The target was a DUF4242 domain-containing protein from Pseudomonadota, possibly a single domain of it. Its site combined a helix bearing acidic and nonpolar side chains, neighbouring strands, and a long, highly charged loop.

Target sequence: MTIFSVRRRRAWVEPSQLEATAVKSERIANGQMRGRLRWIRSYILQEADGSLGSICIYEAHSAEVIAQHARLVGMPADEITPIRNTVIVQDDPIRRSRPETDAWSTRNPNRQERTEP

The binder was a nanobody, numbered here sequentially rather than by an antibody scheme.

Starting sequence: EVQLVESGGGLVQAGGSLGLSCSASGLSLRFYDLGWYRQAPGKQREFVARINNAGSTEYADTVKGRFTISRDNAKNTVYLQMNSLKPEDTAVYYCSSEFAGLLEYWGQGTLVTVSS

Here is the predicted structure of the unmutated complex.
Amino acid sequence: MTIFSVRRRRAWVEPSQLEATAVKSERIANGQMRGRLRWIRSYILQEADGSLGSICIYEAHSAEVIAQHARLVGMPADEITPIRNTVIVQDDPIRRSRPETDAWSTRNPNRQERTEP
Amino acid sequence: EVQLVESGGGLVQAGGSLGLSCSASGLSLRFYDLGWYRQAPGKQREFVARINNAGSTEYADTVKGRFTISRDNAKNTVYLQMNSLKPEDTAVYYCSSEFAGLLEYWGQGTLVTVSS
């Protein structure tokens, strides 16, 4: 199998759409496409128009497999490029998205599951 | 739809131990950074422990060496093992999950009371 870079341009207007896509992507990759591709990582991009895009790294048998997965999930695969070689200089940073001492905030607390009236 | 449910809270004597768990439904925890926070009466909610989706951990200084966060993605569960408990650890403990720094979800909380 070969490693591929997959660019998905302006794919999501809101974070909840991205979350739904990620769930479906994993379900299809581990279900009906089991053994045909492996999702390695994704970088979520802030697009200039305020939407979200991505650069995703997959291991797959071919670019066709990645395109089929994207169609089944319902997400773009605008550029599918084989990765010839990898150079790792440092690991990705450990991200912290909120302050430690006042971590609860109005950041979408009411967008949570129905168990919280 | 995401649902987080904490369990394992209760009354424990100082110096004792208690294990908390948080079960998730409606999602695979594999994509989520997970955490534990606590809120004592009359205080702001404060960070306790965090574990990212790659398994790296971080702790508040007040709990380092005493508390251990872990995750079991196959069981869709995050854990907080609390050892050497002190009365100042008394609080409602909340489980949290965070998707890509963009969305977060909270459980209802479980009460831990540490008596001296």
């Amino acid at each position: 199998m070969t490693i591929f870079s997959v660019r998905r341009r302006r794919a999501w207007v809101e974070p909840s759409q991205l979350e739904a896509t990620a769930v479906k992507s994993e379900r299809i990759a581990n279900g009906q496409m089991r053994g045909r591709l492996r999702w390695i990582r994704s970088y979520i991009l802030q697009e200039a128009d305020g939407s979200l895009g991505s650069i995703c790294i997959y291991e797959a048998h071919s670019a066709e497999v990645i395109a089929q997965h994207a169609r089944l999930v319902g997400m773009p695969a605008d550029e599918i490029t084989p990765i010839r070689n990898t150079v790792i200089v440092q690991d990705d940073p450990i991200r912290r998205s909120r302050p430690e001492t006042d971590a609860w905030s109005t950041r979408n607390p009411n967008r949570q599951e129905r168990t919280e009236p | 739809e995401v649902q987080l449910v904490e369990s394992g809270g209760g009354l424990v004597q100082a110096g004792g131990s208690l294990g908390l768990s948080c079960s998730a439904s409606g999602l695979s925890l594999r994509f989520y950074d997970l955490g534990w926070y606590r809120q004592a009466p009359g205080k702001q909610r404060e960070f306790v422990a965090r574990i990212n989706n790659a398994g790296s951990t971080e702790y508040a200084d007040t709990v380092k060496g005493r508390f251990t966060i872990s995750r079991d993605n196959a069981k869709n569960t995050v854990y907080l093992q609390m050892n050497s408990l002190k009365p100042e650890d008394t609080a409602v403990y909340y489980c949290s999950s965070e998707f890509a720094g963009l969305l977060e979800y909270w459980g209802q909380g479980t009460l831990v009371t540490v008596s001296s």

Each variant was compared with the template, the best design up to that point. All structures and binding effects were computed rather than measured, and may be mistaken.

## Variant 1: Phe31Leu

Phe31, in the binder's CDR1, lay against target Ala22, Glu26 and Trp39. With Phe31Leu, predicted affinity rose above that of the starting design. Leucine kept those contacts and added target Val23 as the pose shifted, suggesting that a branched side chain fitted the helix better than a flat ring. This variant became the template.

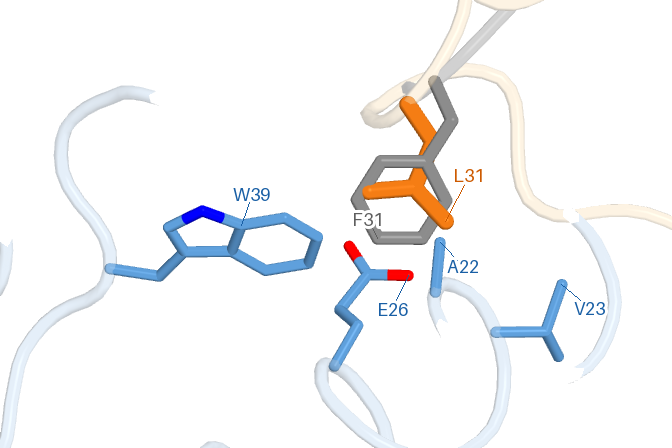
Phe31Leu, with the old side chain gray, the new one orange, and target Ala22, Val23, Glu26 and Trp39 blue. In every panel, a dashed line is a polar contact in that particular model; a bond that most other predictions lack is treated as absent in the text.

## Variant 2: Leu31His + Arg50Asp + Gly101Gln + Glu104Gln

Binder Leu31 sat on the helix, Arg50 hydrogen-bonded to the backbone of target Arg95, Gly101 grazed that arginine, and Glu104 paired with target Arg98. Against the template, the combination lost heavily on predicted binding. Asp50, Gln101 and Gln104 all found partners, but His31 gave up target Ala22 and Val23. Lost nonpolar contact may have contributed, although no mutation was isolated.

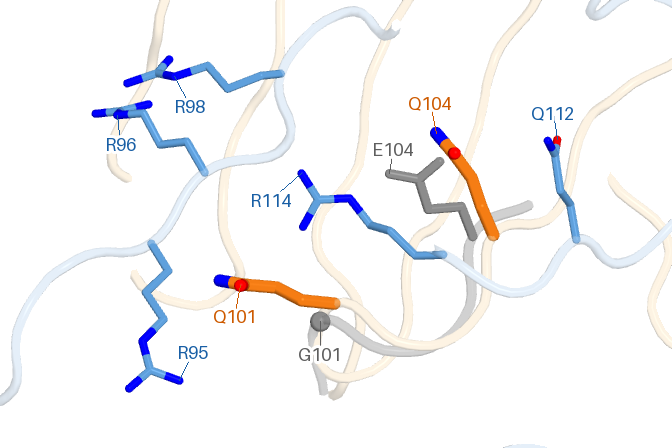
Glu104Gln and Gly101Gln with target Arg95, Arg98 and Gln112.

## Variant 3: Asn52Gly

Asn52 in CDR2 only brushed target Ile94. Following Asn52Gly, the nanobody was predicted to bind about as strongly as before, and the template was retained. Glycine made no lasting contact, so the asparagine had probably contributed little.

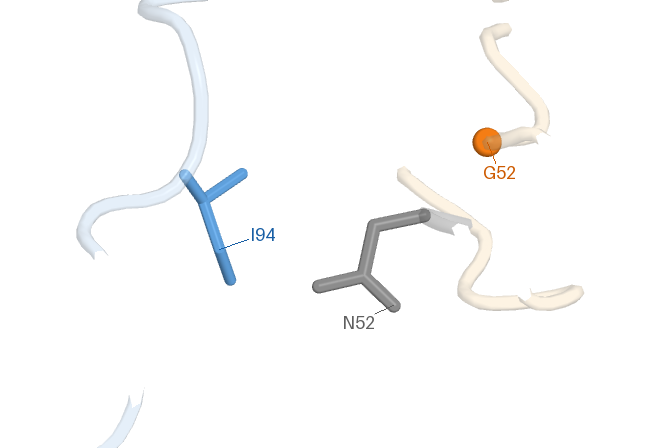
Asn52Gly beside target Ile94.

## Variant 4: Tyr32Arg

Tyr32 in CDR1 hydrogen-bonded to target Glu19. Modelled binding by the Tyr32Arg variant trailed that of the template. Arginine formed a salt bridge with Glu19, but the pose moved and binder Tyr105 lost its hold on the same glutamate. The ion pair apparently did not repay that disruption.

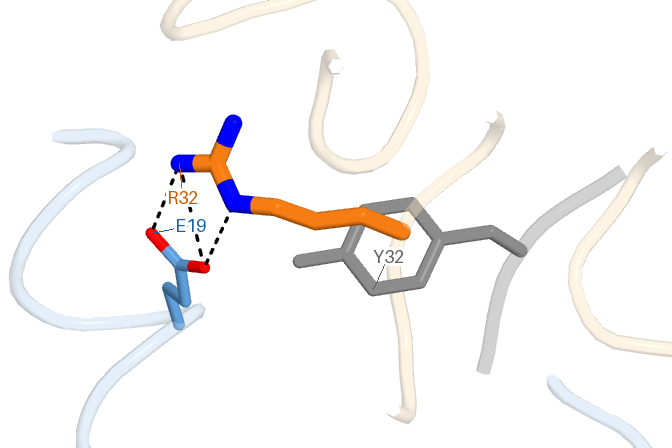
Tyr32Arg beside target Glu19.

## Variant 5: Ser28Thr + Arg50Lys + Gly101Leu + Leu103Phe

Binder Ser28 grazed target Glu26, Arg50 and Gly101 adjoined target Arg95, and Leu103 rested on target Pro15 and Glu19. The set was predicted to reduce affinity. Thr28 made no stable contact, while Lys50 and Leu101 leaned on the target loop and Phe103 additionally reached target Ser16. These broader contacts did not explain the loss.

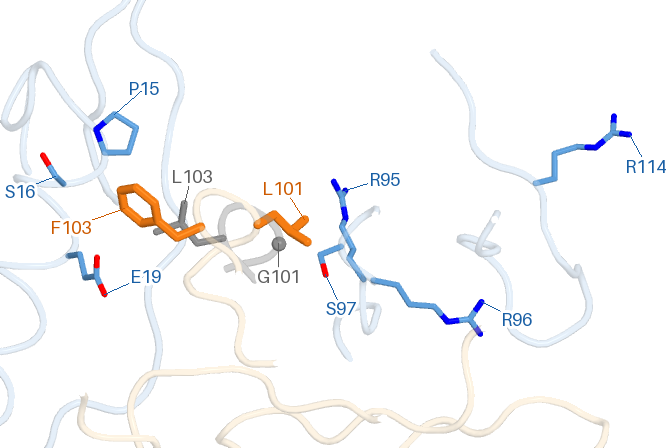
Leu103Phe and Gly101Leu with target Pro15, Ser16, Glu19 and Arg95.

## Variant 6: Asn53Thr + Ser56Arg + Glu58Leu + Glu104Gln

Binder Asn53 had no stable partner, Ser56 touched target Ile94, and Glu58 and Glu104 formed salt bridges with target Arg96 and Arg98, respectively. The computed consequence for complex formation was a gain, and all four mutations entered the template.

Arg56 kept the Ile94 contact, paired with target Asp91 and hydrogen-bonded to the backbone of target Asp92. Leu58 lay along target Arg95 and Arg96, whereas Thr53 and Gln104 made little or no contact. A broader grip on the loop plausibly outweighed the lost salt bridges, though the credit could not be divided.

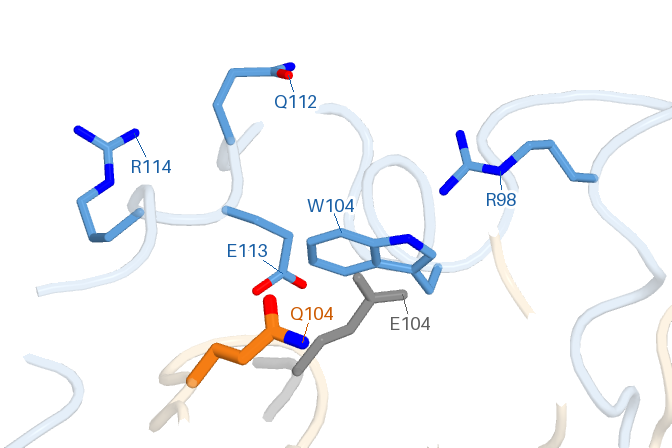
Glu104Gln with target Arg98, Gln112 and Arg114.

## Variant 7: Leu103Pro

Leu103 in CDR3 covered target Pro15 and Glu19. The Leu103Pro variant's predicted affinity sank below the template's. In a shifted pose, proline left the helix and merely skimmed target Trp104 and Ser105. Its short ring and constrained backbone probably could not reproduce leucine's reach.

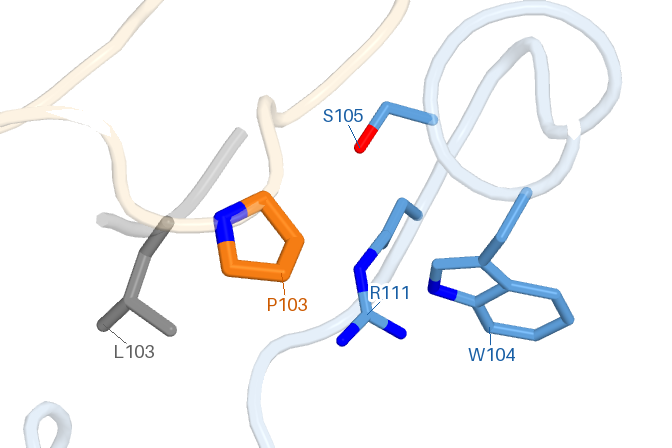
Leu103Pro, with the old binder laid onto the new pose, near target Trp104, Ser105 and Arg111.

## Variant 8: Arg30His + Leu58Asp + Ala100Leu + Leu102Tyr

Binder Arg30 paired with target Glu26, Leu58 lay on the loop, Ala100 grazed target Ile44, and Leu102 touched target Pro15. In the predictions, this variant lost to the template by a wide margin. Leu100 and Tyr102 gained target Leu18 and Trp104, respectively, but His30 offered a hydrogen bond in place of a salt bridge, Asp58 disengaged, and binder Arg56 loosened. Weaker anchoring on both helix and loop may have been responsible.

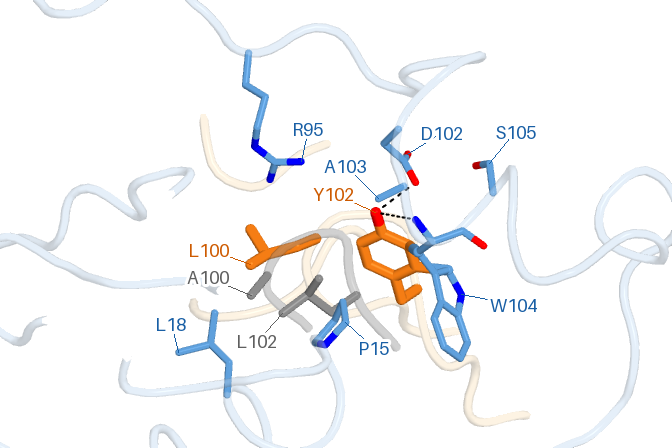
Leu102Tyr and Ala100Leu with target Pro15, Leu18 and Trp104.

## Variant 9: Arg56Ser + Phe99Tyr + Leu103Lys + Tyr105Asp

Binder Arg56 gripped the loop, while Phe99, Leu103 and Tyr105 surrounded target Glu19. After these mutations, the nanobody was expected to bind far more weakly. Tyr99 preserved the ring's contacts and Lys103 paired with Glu19, but Ser56 retained only target Ile94 and Asp105 detached. Replacing a hydrogen-bond donor with a negative charge near Glu19 was probably among the costs.

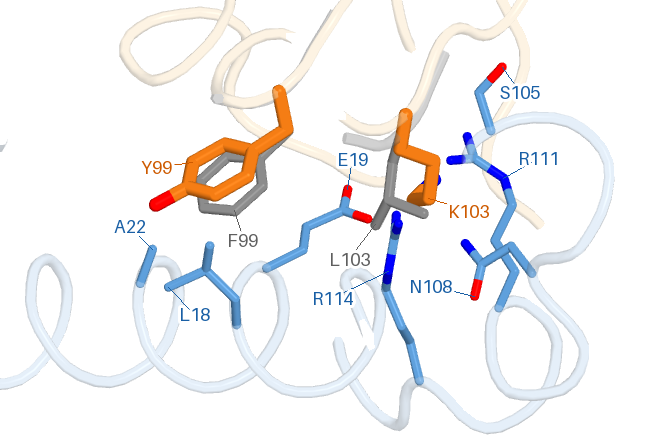
Phe99Tyr and Leu103Lys, with the old binder laid onto the new pose, near target Leu18, Glu19 and Ala22.

## Variant 10: Arg30Asn + Tyr32Trp + Leu102Ser + Tyr105Phe

Binder Arg30 paired with target Glu26, Leu102 met target Pro15, and both tyrosines hydrogen-bonded to target Glu19. Computed binding fell far behind that of the template. Asn30 and Ser102 kept their partners, though the salt bridge was gone. Trp32 still touched Glu19 while Phe105 drifted away, and neither hydrogen-bonded to it, suggesting that the missing hydroxyls mattered.

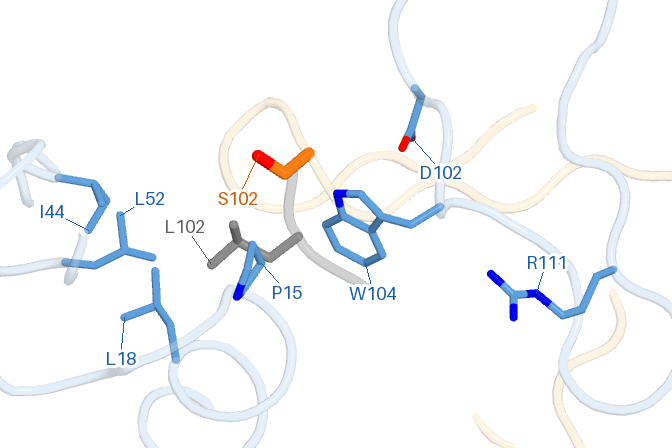
Leu102Ser with target Pro15, Leu18 and Trp104.

## Variant 11: Leu58Thr + Phe99Leu + Gly101Glu + Leu102Met

Binder Phe99 spanned target Leu18, Glu19 and Ala22, Leu58 lay on the loop, Leu102 touched target Pro15, and Gly101 had no stable partner. Together the mutations were modelled as strongly affinity-reducing. Glu101 paired with target Arg95 and Met102 reached target Leu18 and Leu52, but Leu99 kept only Glu19, and Thr58 only target Arg96. The additions seemingly could not replace the lost packing.

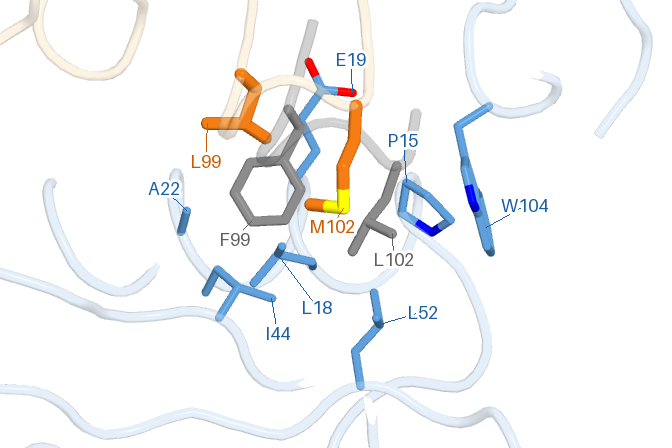
Leu102Met and Phe99Leu with target Pro15, Leu18, Glu19, Ala22 and Leu52.

## Variant 12: Tyr32Thr

Binder Tyr32 both leaned on and hydrogen-bonded to target Glu19. Tyr32Thr brought a predicted loss in complex formation. Threonine made no lasting contact, probably because its hydroxyl could not reach. With no other contact changed, this pointed directly to the value of the tyrosine.

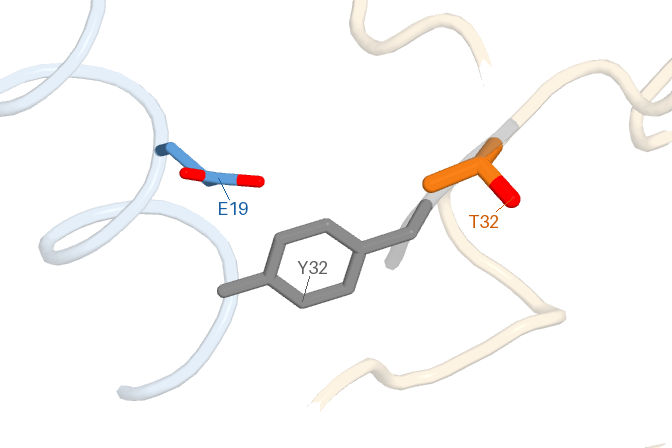
Tyr32Thr beside target Glu19.

## Variant 13: Leu31Val + Glu98Gly + Phe99Ile + Leu103Ser

Binder Leu31, Phe99 and Leu103 lined the target helix, while Glu98 had no stable partner. The variant's predicted affinity dropped far below the template's. Val31 lost target Ala22 and Trp39, Ile99 lost target Leu18 and Ala22, Ser103 left the helix, and Gly98 stayed unengaged. Shrinking several nonpolar side chains at once likely left the helix poorly covered.

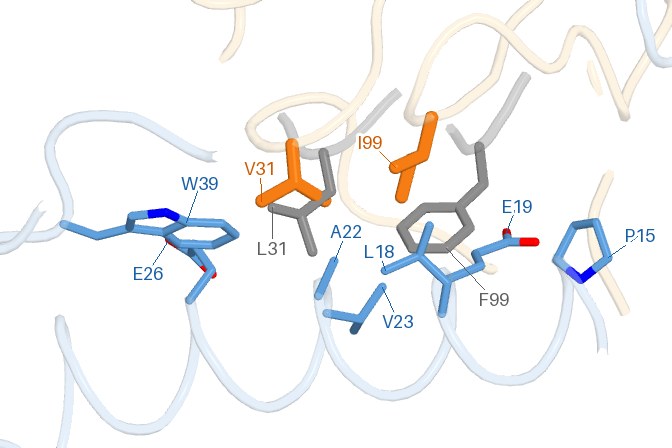
Leu31Val and Phe99Ile with target Leu18, Glu19, Ala22, Val23 and Trp39.

## Variant 14: Tyr32Lys

Binder Tyr32 shared target Glu19 with binder Tyr105. Against the template, Tyr32Lys lost on modelled binding. Lysine formed a salt bridge with Glu19, but in the altered pose Tyr105 let go and binder Leu31 lost target Val23. As with arginine, the charge seemed to come at its neighbours' expense.

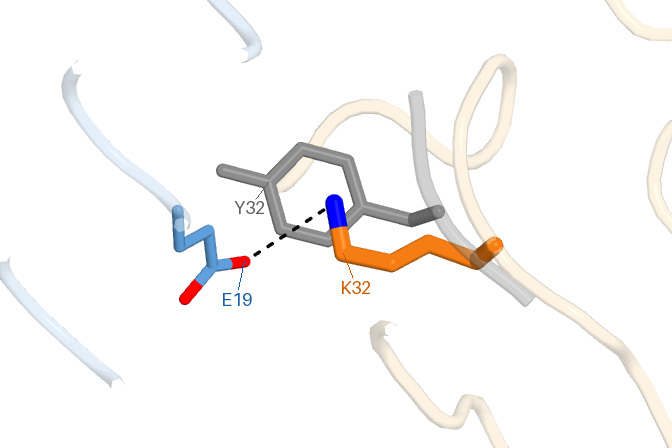
Tyr32Lys beside target Glu19.

## Variant 15: Tyr32Phe + Leu58Ile + Gly101Asn + Leu102Ile

Binder Tyr32 held target Glu19, Leu58 lay on the loop, Gly101 was free, and Leu102 met target Pro15. With these mutations, the nanobody was predicted to bind much more weakly. Ile58 and Asn101 contacted the loop and Ile102 kept Pro15, but Phe32 could not hydrogen-bond to Glu19, and binder Arg56 lost its bond to target Asp92. Both missing bonds may have contributed.

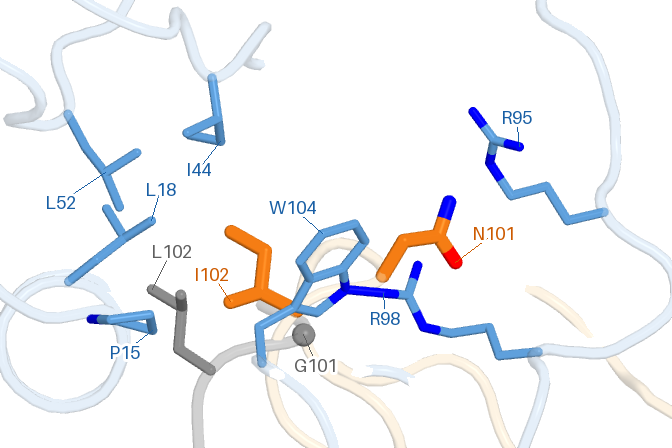
Leu102Ile and Gly101Asn with target Pro15, Arg95 and Arg98.

## Variant 16: Leu58Gln + Phe99Trp + Gly101Ala + Leu102Tyr

Binder Leu58 touched target Arg95 and Arg96, Phe99 and Leu102 sat on the helix, and Gly101 was free. Expected binding lagged far behind the template's. Gln58 moved to target Ile94, Trp99 kept the helix contacts, Ala101 made only glancing contact, and Tyr102 added target Ile44 and Arg114. The contacts offered no clear explanation.

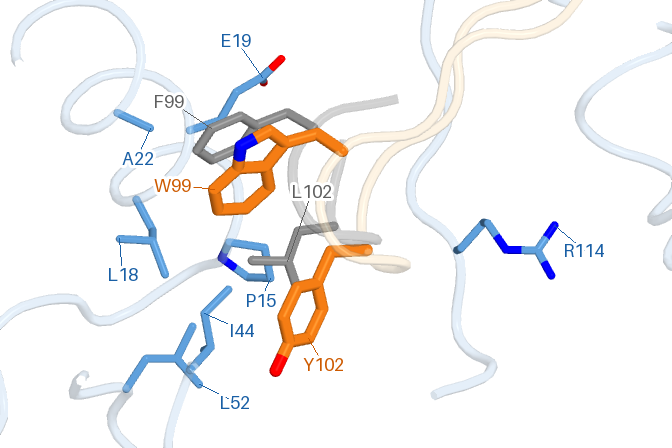
Leu102Tyr and Phe99Trp with target Pro15, Leu18, Glu19, Ile44 and Arg114.

## Variant 17: Asn52Asp + Ala54Gly + Leu58Gln + Leu103Ile

Binder Asn52 touched target Ile94, Ala54 was free, Leu58 lay on the loop, and Leu103 covered target Pro15 and Glu19. The set was predicted to enhance affinity and was carried forward.

Asp52 and Gly54 made little or no contact, while Gln58 met target Ile94 and Arg96. Ile103 kept its helix contacts and added target Arg111. As the pose shifted, binder Gln104 and Tyr105 gained hydrogen bonds to target Arg114 and Arg111, respectively, and Arg56 exchanged its salt bridge for a bond to the backbone of target Pro93. Engaging the strand without releasing the helix may explain the gain, which belonged to the set as a whole.

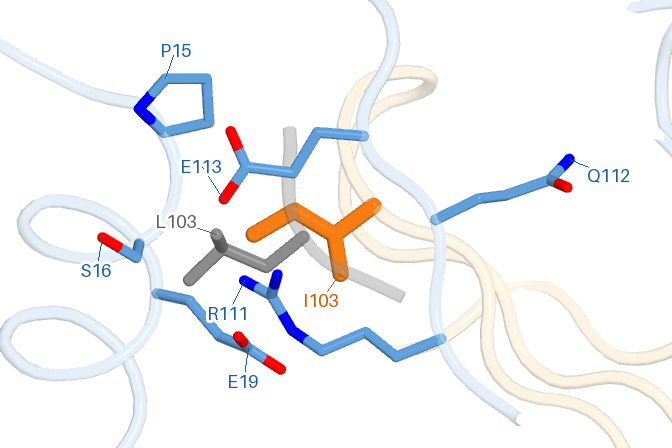
Leu103Ile with target Pro15, Glu19 and Arg111.

## What the target favored

Variant 17 was the best design overall, with predicted binding far stronger than at the start. It carried Phe31Leu + Asn52Asp + Asn53Thr + Ala54Gly + Ser56Arg + Glu58Gln + Leu103Ile + Glu104Gln.

Final sequence: EVQLVESGGGLVQAGGSLGLSCSASGLSLRLYDLGWYRQAPGKQREFVARIDTGGRTQYADTVKGRFTISRDNAKNTVYLQMNSLKPEDTAVYYCSSEFAGLIQYWGQGTLVTVSS

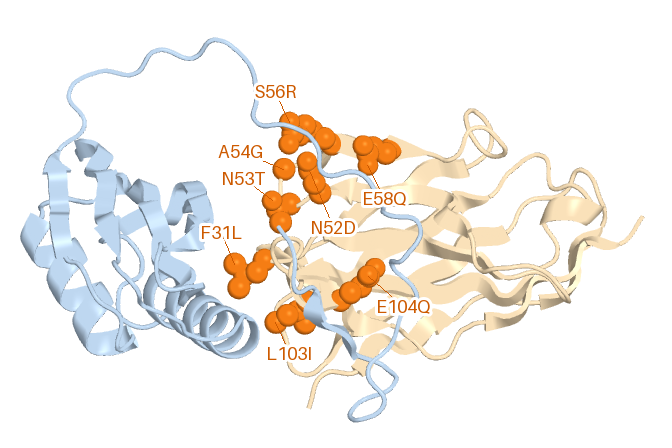
The final complex, with the target pale blue, the binder pale orange, and side chains differing from the start as orange spheres.

The predictions favored a fitted nonpolar surface along the target helix: leucine at binder position 31, phenylalanine at 99, leucine at 102, and isoleucine or leucine at 103. They also favored tyrosines at 32 and 105, whose hydroxyls could both reach target Glu19. The evidence at 99, 102 and 105 came only from combined mutations.

On the target loop, the preferred designs used binder Arg50 and Arg56 to bond to the backbone, with an uncharged leucine or glutamine at 58. In the final model, binder residues 102 to 106 also ran along target Asn110 to Arg114, partly through backbone hydrogen bonds. Binder Gln58 and Gln104 each appeared in both gains and losses, so neither guaranteed improvement.

The predictions disfavored proline at 103, short or positively charged residues at 32, and shrinking several helix-facing side chains together. A new salt bridge was no reliable gain when it displaced established packing and hydrogen bonds, especially around target Glu19.